User: How can a nanobody grip a site where greasy side chains sit among amides, exposed backbone and a positive charge? The target is an excisionase-family DNA binding domain-containing protein from Hyphomicrobiales.

Target: MDSAVRDALIKDLTVSVETAGKAFGIGRNAAYAACANLQIPSVRIGGRIVVPTAPLRKMLGIDVGAQ

Starting nanobody: QVQLVETGGGLVQAGGSLRLSCATSGFTGGILLEGWYRQAPGKERELVASITIKDNPYYADSVKGRFTISRDNAKNTISLEMNSLKPDDTAVYYCNILKRGGGGPGNWGQGTQVTVSS

Predicted starting complex, target first:
Amino acid sequence: MDSAVRDALIKDLTVSVETAGKAFGIGRNAAYAACANLQIPSVRIGGRIVVPTAPLRKMLGIDVGAQ
Amino acid sequence: QVQLVETGGGLVQAGGSLRLSCATSGFTGGILLEGWYRQAPGKERELVASITIKDNPYYADSVKGRFTISRDNAKNTISLEMNSLKPDDTAVYYCNILKRGGGGPGNWGQGTQVTVSS
């Protein structure tokens, strides 16, 4: 996984669908389809679709550290 | 277009156990995520559990500690072991995959019915 993508998943509360796709190794259109198929968690905020990072980190096994 | 086929559903008493199975042979390379989903009558489909190619499992809060997802790469299957079943677990259960280049099969399969009686 790209270190910039990993850092965004740790630092930000949400990421774009495209960034979530990069975390899984898929492109933008595939990432939108995965959200529609409930494979990537997503929420709609003000006409945008974004991916909450907390469940995404748990799915990918990304540990934010204990301390 | 190949459909995933779910097996192992049935009728069970509350507190009982079931094991669901899904064959994934027929999808060449590039599987990124495999998952179990369920849909109860009158409700939307929801993710129950998923597992990555690195064997990292994820569980919905409602099933955590009771359900276990696993992969058997030798048999190309994924399984959902369900323990301590509750009436609220009653649903049709589906498997699906996310693969490189897009989702998995274009359509959901028929699913397998799980019914938990009190």

Advisor: It must cover the nonpolar surface without stranding polar groups. Counting sequentially along each chain, without antibody numbering, binder Leu33 and Leu98 lie against target Phe24 and Gln39, while binder Asn56 and Tyr58 meet target Lys58 and Met59. All structures and binding outcomes here are computed, and none has experimental support.

User: Binder Leu33, in CDR1, rests on target Phe24 and Gln39. My colleague thinks L33I binds more poorly than the start. Is that true?

Advisor: Yes, binding is predicted to weaken. Ile33 keeps target Phe24 but trades Gln39 for Met59. Binder Leu32 and Thr52 gain contacts, while Leu98 leaves target Phe24 and binder Asn56 loses its hydrogen bonds to the target's Lys58 and Met59 backbone. In this setting, the losses apparently outweigh the gains.

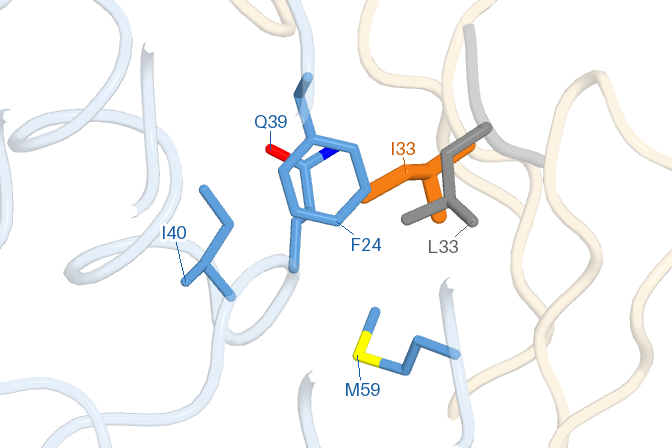
L33I beside target Phe24, Gln39, Ile40 and Met59, with the old side chain gray, the new one orange and target residues blue. Dashes in these pictures mark polar contacts in a single prediction; the discussion ignores those that don't recur across predictions.

User: In the binder's CDR3, Leu98 contacts target Phe24, Ile26 and Gln39, Gly102 grazes target Ala30, and Gly104 has no stable partner. Tell me if L98F, G102N and G104H compromise binding.

Advisor: They do, severely, in the prediction, which finds no reliable binding pose. Phenylalanine may crowd the leucine's space, or the loop may need those flexible glycines.

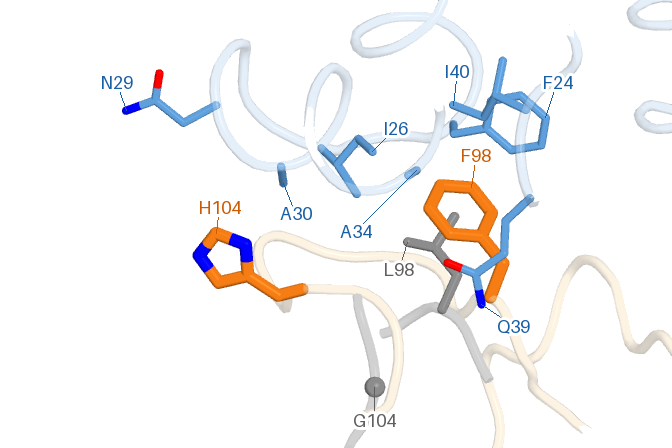
L98F and G104H near target Phe24, Ile26, Ala30 and Gln39.

User: Take L33I with K54R, K99R and G102S. Binder Lys54 in CDR2 has no lasting contact, and Lys99 in CDR3 brushes target Ile26. Does this mutant weaken or strengthen binding?

Advisor: It weakens predicted binding. Neither arginine finds a partner, and Ser102 only skims target Ala30. Despite some added packing, binder Asn56's hydrogen bonds and Leu98's contact with target Phe24 disappear, as with L33I alone, so that change may be responsible.

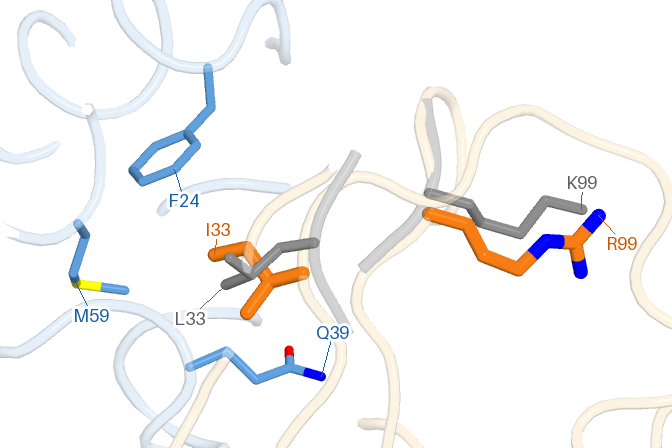
L33I and K99R with target Phe24, Gln39 and Met59.

User: What are L33F, P57G, Y58V and G101L likely to do? In CDR2, binder Tyr58 lies on target Lys58 and Met59, and binder Pro57 grazes that lysine. Binder Gly101 in CDR3 skims target Ile26 and Ala30.

Advisor: They likely diminish binding greatly, as the model cannot place the nanobody with confidence. A ring at binder position 33 may be too bulky and valine at 58 too short, but the four changes cannot be separated.

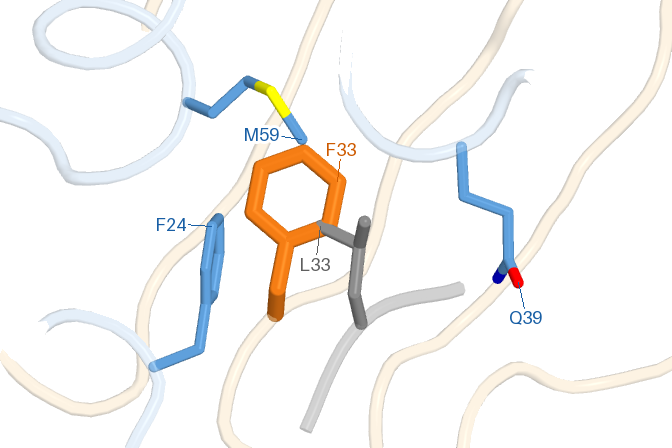
L33F with target Phe24, Gln39 and Met59.

User: Y58K, L98F and K99R alter the binder's contacts with both target Met59 and Phe24. Do they favour binding or disfavour it?

Advisor: They strongly disfavour it in the model, leaving no dependable pose. A lysine facing target Lys58 could be repelled, and L98F remains another suspect.

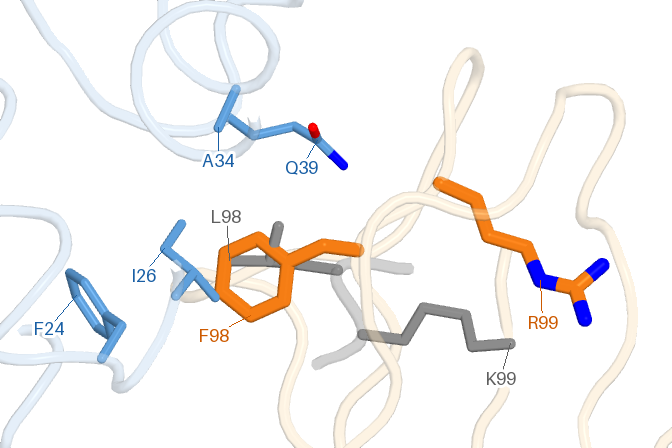
L98F and K99R with target Phe24, Ile26, Ala34 and Gln39.

User: True or false: Y58H alone, swapping the ring that covers target Lys58 and Met59, would favour binding.

Advisor: False; predicted binding falls sharply and no credible pose remains. This isolates binder position 58. Histidine is smaller and more polar than tyrosine, so it probably covers the methionine and the lysine's carbon chain poorly.

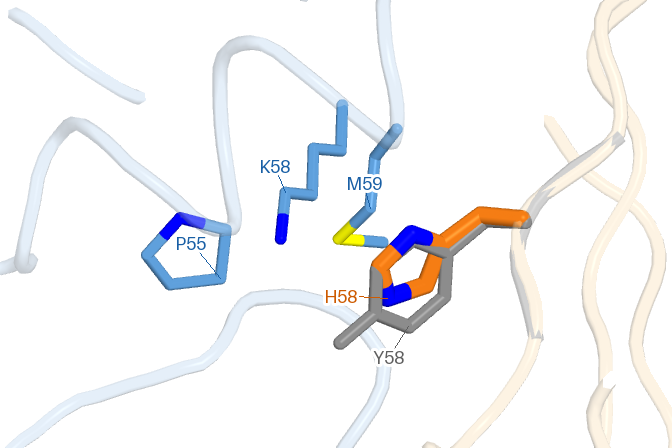
Y58H overlaid on the earlier pose, with target Pro55, Lys58 and Met59.

User: My colleague expects poorer binding from L33Y, S50R, L98R and G101Q. Binder Ser50, in CDR2, just reaches target Met59, and both leucines sit on target Phe24. Do you agree?

Advisor: Yes, the prediction is far worse, with no trustworthy arrangement. Two arginines directed at largely nonpolar surface could be costly to strip of water, though the other changes may contribute.

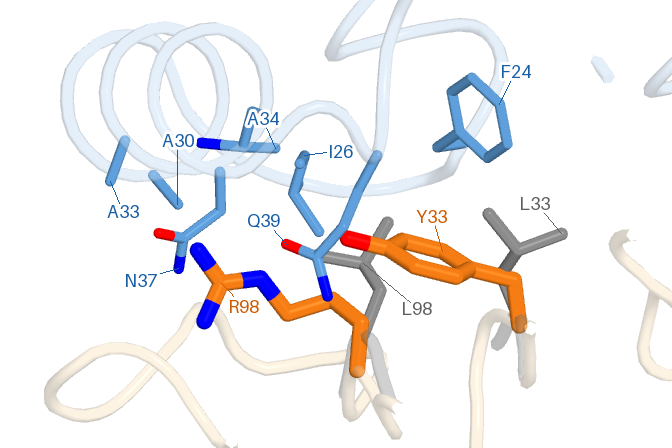
L98R and L33Y overlaid on the earlier pose, near target Phe24, Ile26 and Gln39.

User: Binder Gly103, in CDR3, lightly touches target Gln39. Tell me if G103S compromises binding.

Advisor: It doesn't; predicted binding strengthens, making this the running best. Ser103 has no stable contact itself, but the backbones of binder Gly104 and Gly106 now hydrogen-bond to target Asn37. Serine is less flexible than glycine and may bias the loop toward that shape.

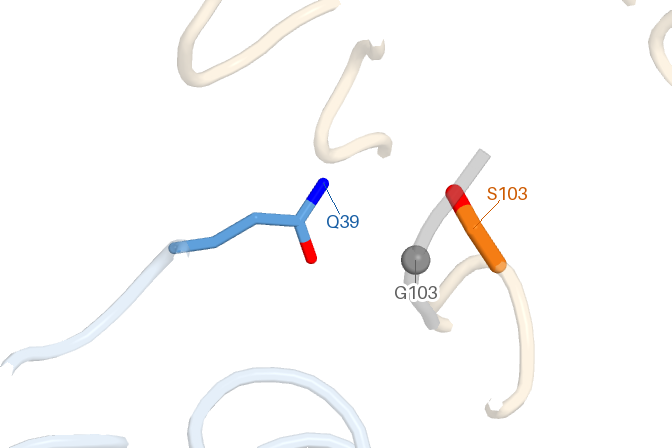
G103S with target Gln39.

User: With G103S retained, binder Leu33 touches target Phe24, Gln39 and Met59. Does L33I now weaken or strengthen binding?

Advisor: It weakens it greatly, by the prediction. Ile33 drops target Gln39, binder Leu98 leaves target Phe24 and picks up Ala34, and binder Asn56 again loses both hydrogen bonds. Isoleucine branches closer to the backbone, which may unsettle this particular arrangement.

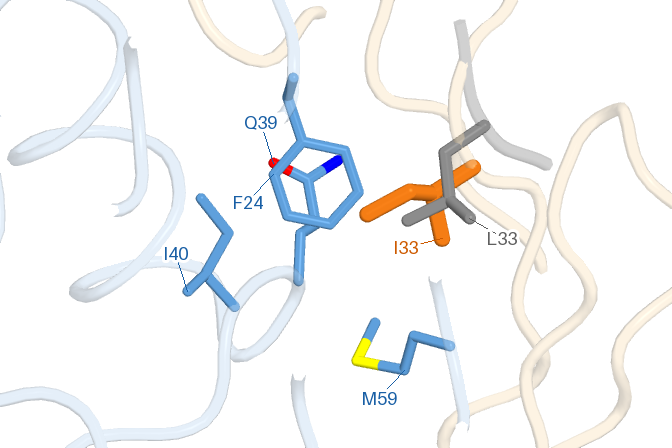
L33I with target Phe24, Gln39, Ile40 and Met59.

User: What are S50M, Y58D and N96D likely to do? Binder Ser50 and Tyr58 adjoin target Met59, and binder Asn96 in CDR3 grazes target Asn37 and Gln39.

Advisor: They likely diminish binding drastically; no convincing complex emerges. Aspartate could in principle pair with target Lys58, but it probably cannot replace tyrosine's nonpolar cover. The other two changes may share the blame.

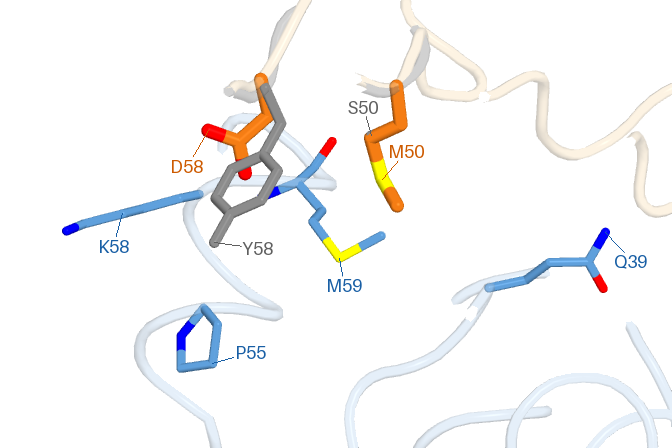
Y58D and S50M overlaid on the earlier pose, with target Gln39, Pro55, Lys58 and Met59.

User: Binder Gly29, in CDR1, makes no consistent target contact. Does G29S favour binding or disfavour it?

Advisor: Neither, it seems. Predicted binding is about level, and the change is not kept. Ser29 also stays clear of the target, which probably explains the indifference.

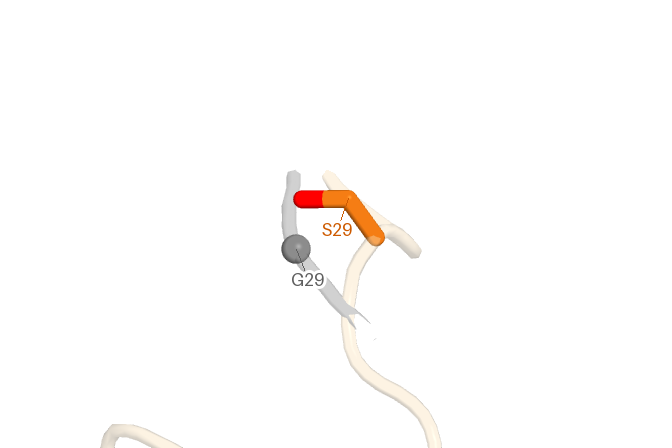
G29S, with no target residue near enough to draw.

User: True or false: L33I, K99R, G101S and G102S would favour binding. Beyond Leu33's three contacts, these binder residues only brush target Ile26 or Ala30.

Advisor: False; the computed result is much worse. Arg99 and Ser101 hold nothing, and Ser102 still grazes target Ala30. Binder Thr52 gains packing and a backbone hydrogen bond at target Met59, but binder Asn56 loses both its bonds and Leu98 leaves target Phe24. This resembles L33I alone.

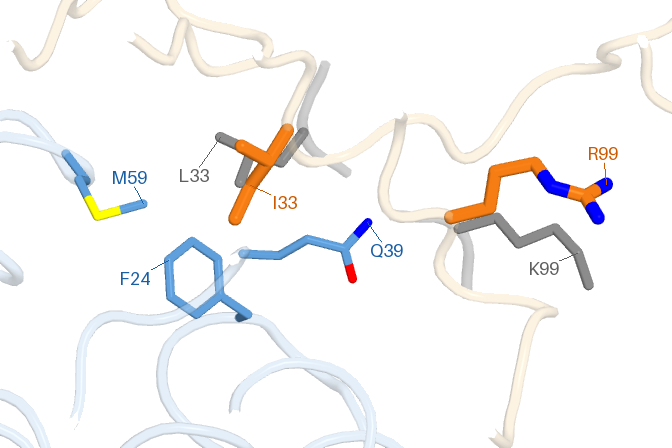
L33I and K99R with target Phe24, Gln39 and Met59.

User: Binder Lys54 has no regular partner on the target. Is my colleague correct that K54R alone binds more poorly than the running best?

Advisor: Yes, according to the prediction. Arg54 keeps the charge and likewise makes no stable contact, so the contacts do not explain the drop.

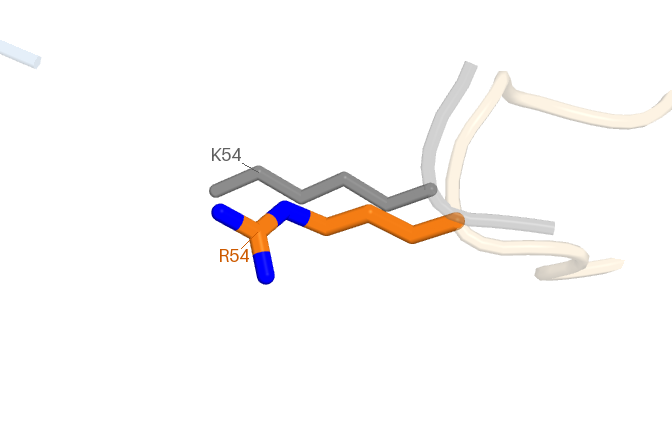
K54R, with no target residue near enough to draw.

User: Tell me if L33Y, Y58R and N96G compromise binding. Binder Leu33 and Tyr58 both lean on target Met59, while binder Asn96 skims target Asn37 and Gln39.

Advisor: Yes, predicted binding is badly compromised, without a reliable pose. Arginine facing target Lys58 and a bulky ring at binder position 33 are plausible causes, though neither is isolated.

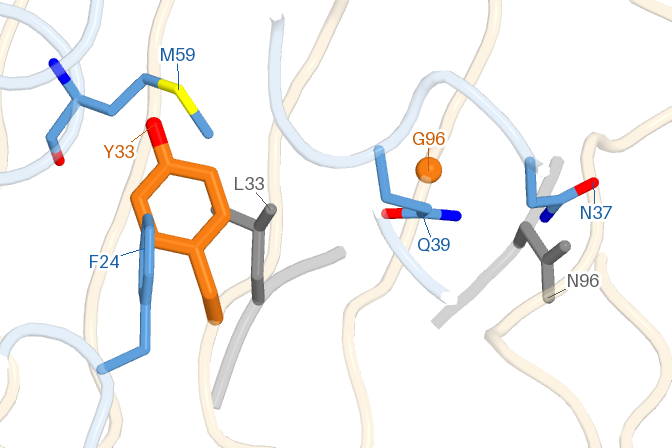
L33Y and N96G with target Phe24, Asn37, Gln39 and Met59.

User: Binder Asn56 hydrogen-bonds to the backbone of target Lys58 and Met59. Binder Leu32 grazes target Phe24 and Ile26, binder Gly102 grazes target Ala30, and binder Pro105 skims target Ala33 and Asn37. Do L32N, N56F, G102D and P105M weaken or strengthen binding?

Advisor: They weaken modelled binding so much that the pose becomes uncertain. Phenylalanine's side chain cannot make the asparagine's hydrogen bonds, but all three loops change, so the cause is unresolved.

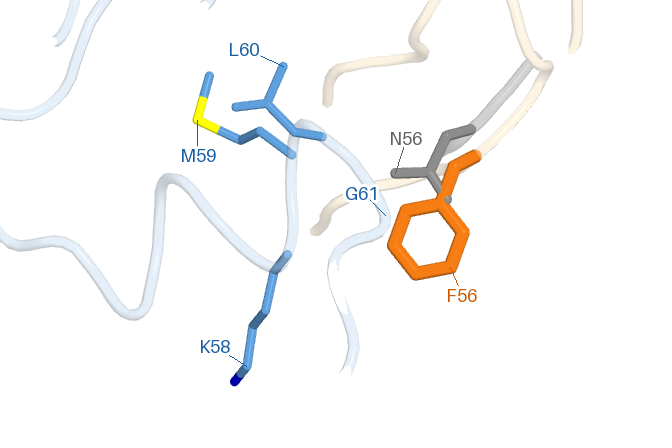
N56F with target Lys58, Met59, Leu60 and Gly61.

User: What is N56M alone likely to do, replacing that hydrogen-bonding amide in CDR2?

Advisor: It likely diminishes binding. Met56 settles against target Gly61 without the hydrogen bonds, and binder Leu33 slips off target Phe24. Exposed backbone here seems to prefer a polar partner to extra nonpolar bulk.

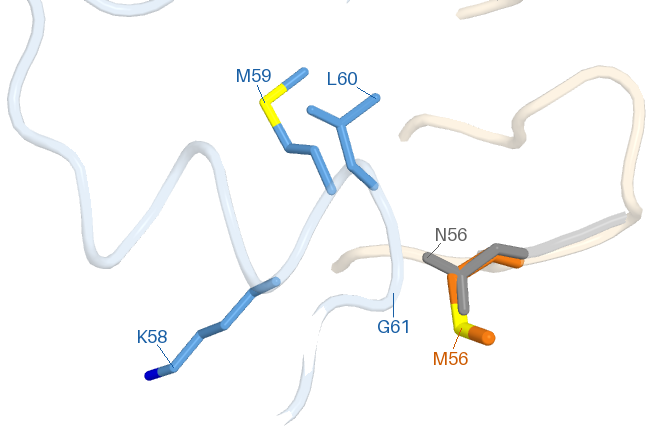
N56M with target Lys58, Met59, Leu60 and Gly61.

User: Do P57T, Y58L and K99L favour binding or disfavour it? Binder Tyr58 covers target Lys58 and Met59, while binder Pro57 and Lys99 brush target Lys58 and Ile26, respectively.

Advisor: They favour it in the prediction, and all three join G103S in the running best. Binder Leu58 keeps both contacts and adds target Pro55, while binder Thr57 and Leu99 remain marginal. Binder Thr52 and Asn56 now nestle against target Met59, and binder Leu98 reaches target Ala34. Both Leu33 and Leu98 of the binder leave target Phe24, and binder Asn56 loses its bond to target Lys58. Better nonpolar fit around the methionine may outweigh those losses, though no single change can be credited.

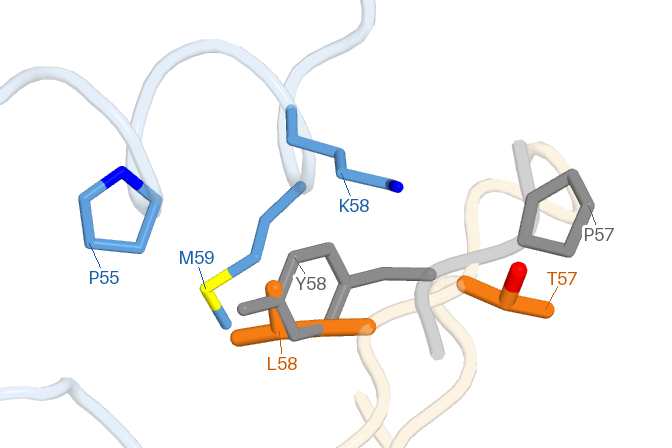
Y58L and P57T with target Pro55, Lys58 and Met59.

User: Binder Leu33 now touches only target Gln39 and Met59. Binder Ile53 in CDR2 and Gly101 lack stable contacts, and binder Gly106's backbone bonds to target Asn37. True or false: L33I, I53N, G101S and G106P would favour binding.

Advisor: True, as predicted, and all four are kept. Ile33 spans target Phe24 and Met59, and binder Leu32 also engages that phenylalanine. Binder Asn53, Ser101 and Pro106 have no steady partners. Both CDR3 hydrogen bonds to target Asn37 vanish, as do binder Leu98's contacts with target Ala34 and Gln39. Isoleucine may help now because it restores lost contact with Phe24, whereas earlier the leucine already supplied it. The accompanying changes could matter too.

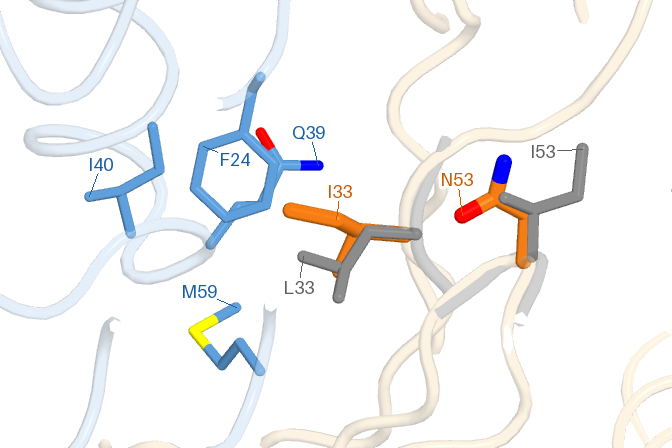
L33I and I53N with target Phe24, Gln39, Ile40 and Met59.

User: Which design is best overall, and what does this target want?

Advisor: That last mutant, carrying L33I, I53N, P57T, Y58L, K99L, G101S, G103S and G106P. It has a confidently modelled interface and is predicted to bind far better than the start.

Final nanobody: QVQLVETGGGLVQAGGSLRLSCATSGFTGGILIEGWYRQAPGKERELVASITNKDNTLYADSVKGRFTISRDNAKNTISLEMNSLKPDDTAVYYCNILLRSGSGPPNWGQGTQVTVSS

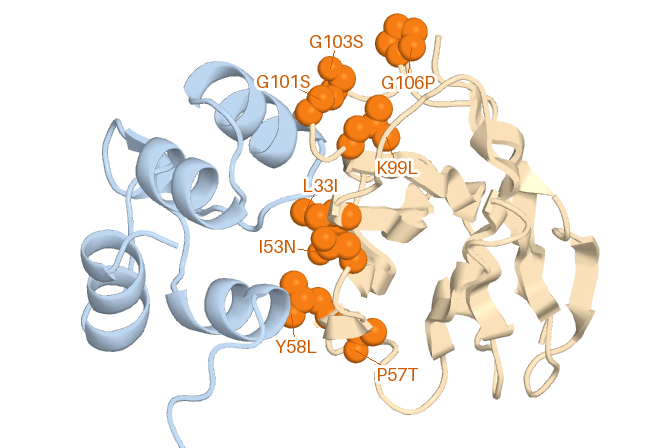
The final complex, with the target pale blue, the binder pale orange and side chains that differ from the start as orange spheres.

The predictions favour aliphatic side chains over the target's nonpolar patches: binder Leu32 and Ile33 on target Phe24, with Ile33 also reaching Met59, and binder Leu58 across target Pro55, Lys58 and Met59. Whether leucine or isoleucine suits binder position 33 appears to depend on the surrounding loops.

They also favour small polar residues, binder Thr52 and Asn56, that hydrogen-bond to target Met59's backbone while packing against that residue. Binder Ile97's backbone bonds to target Gln39. From the framework, binder Tyr37 and Arg45 rest on target Leu38, and binder Trp108 on target Asn37, although no mutant tests these contacts.

The predictions argue against histidine at binder position 58, large nonpolar residues at 56 and arginine at 54. On weaker evidence, from combined changes only, they also discourage charges at binder position 58, aromatic rings at 33, and phenylalanine or arginine at 98.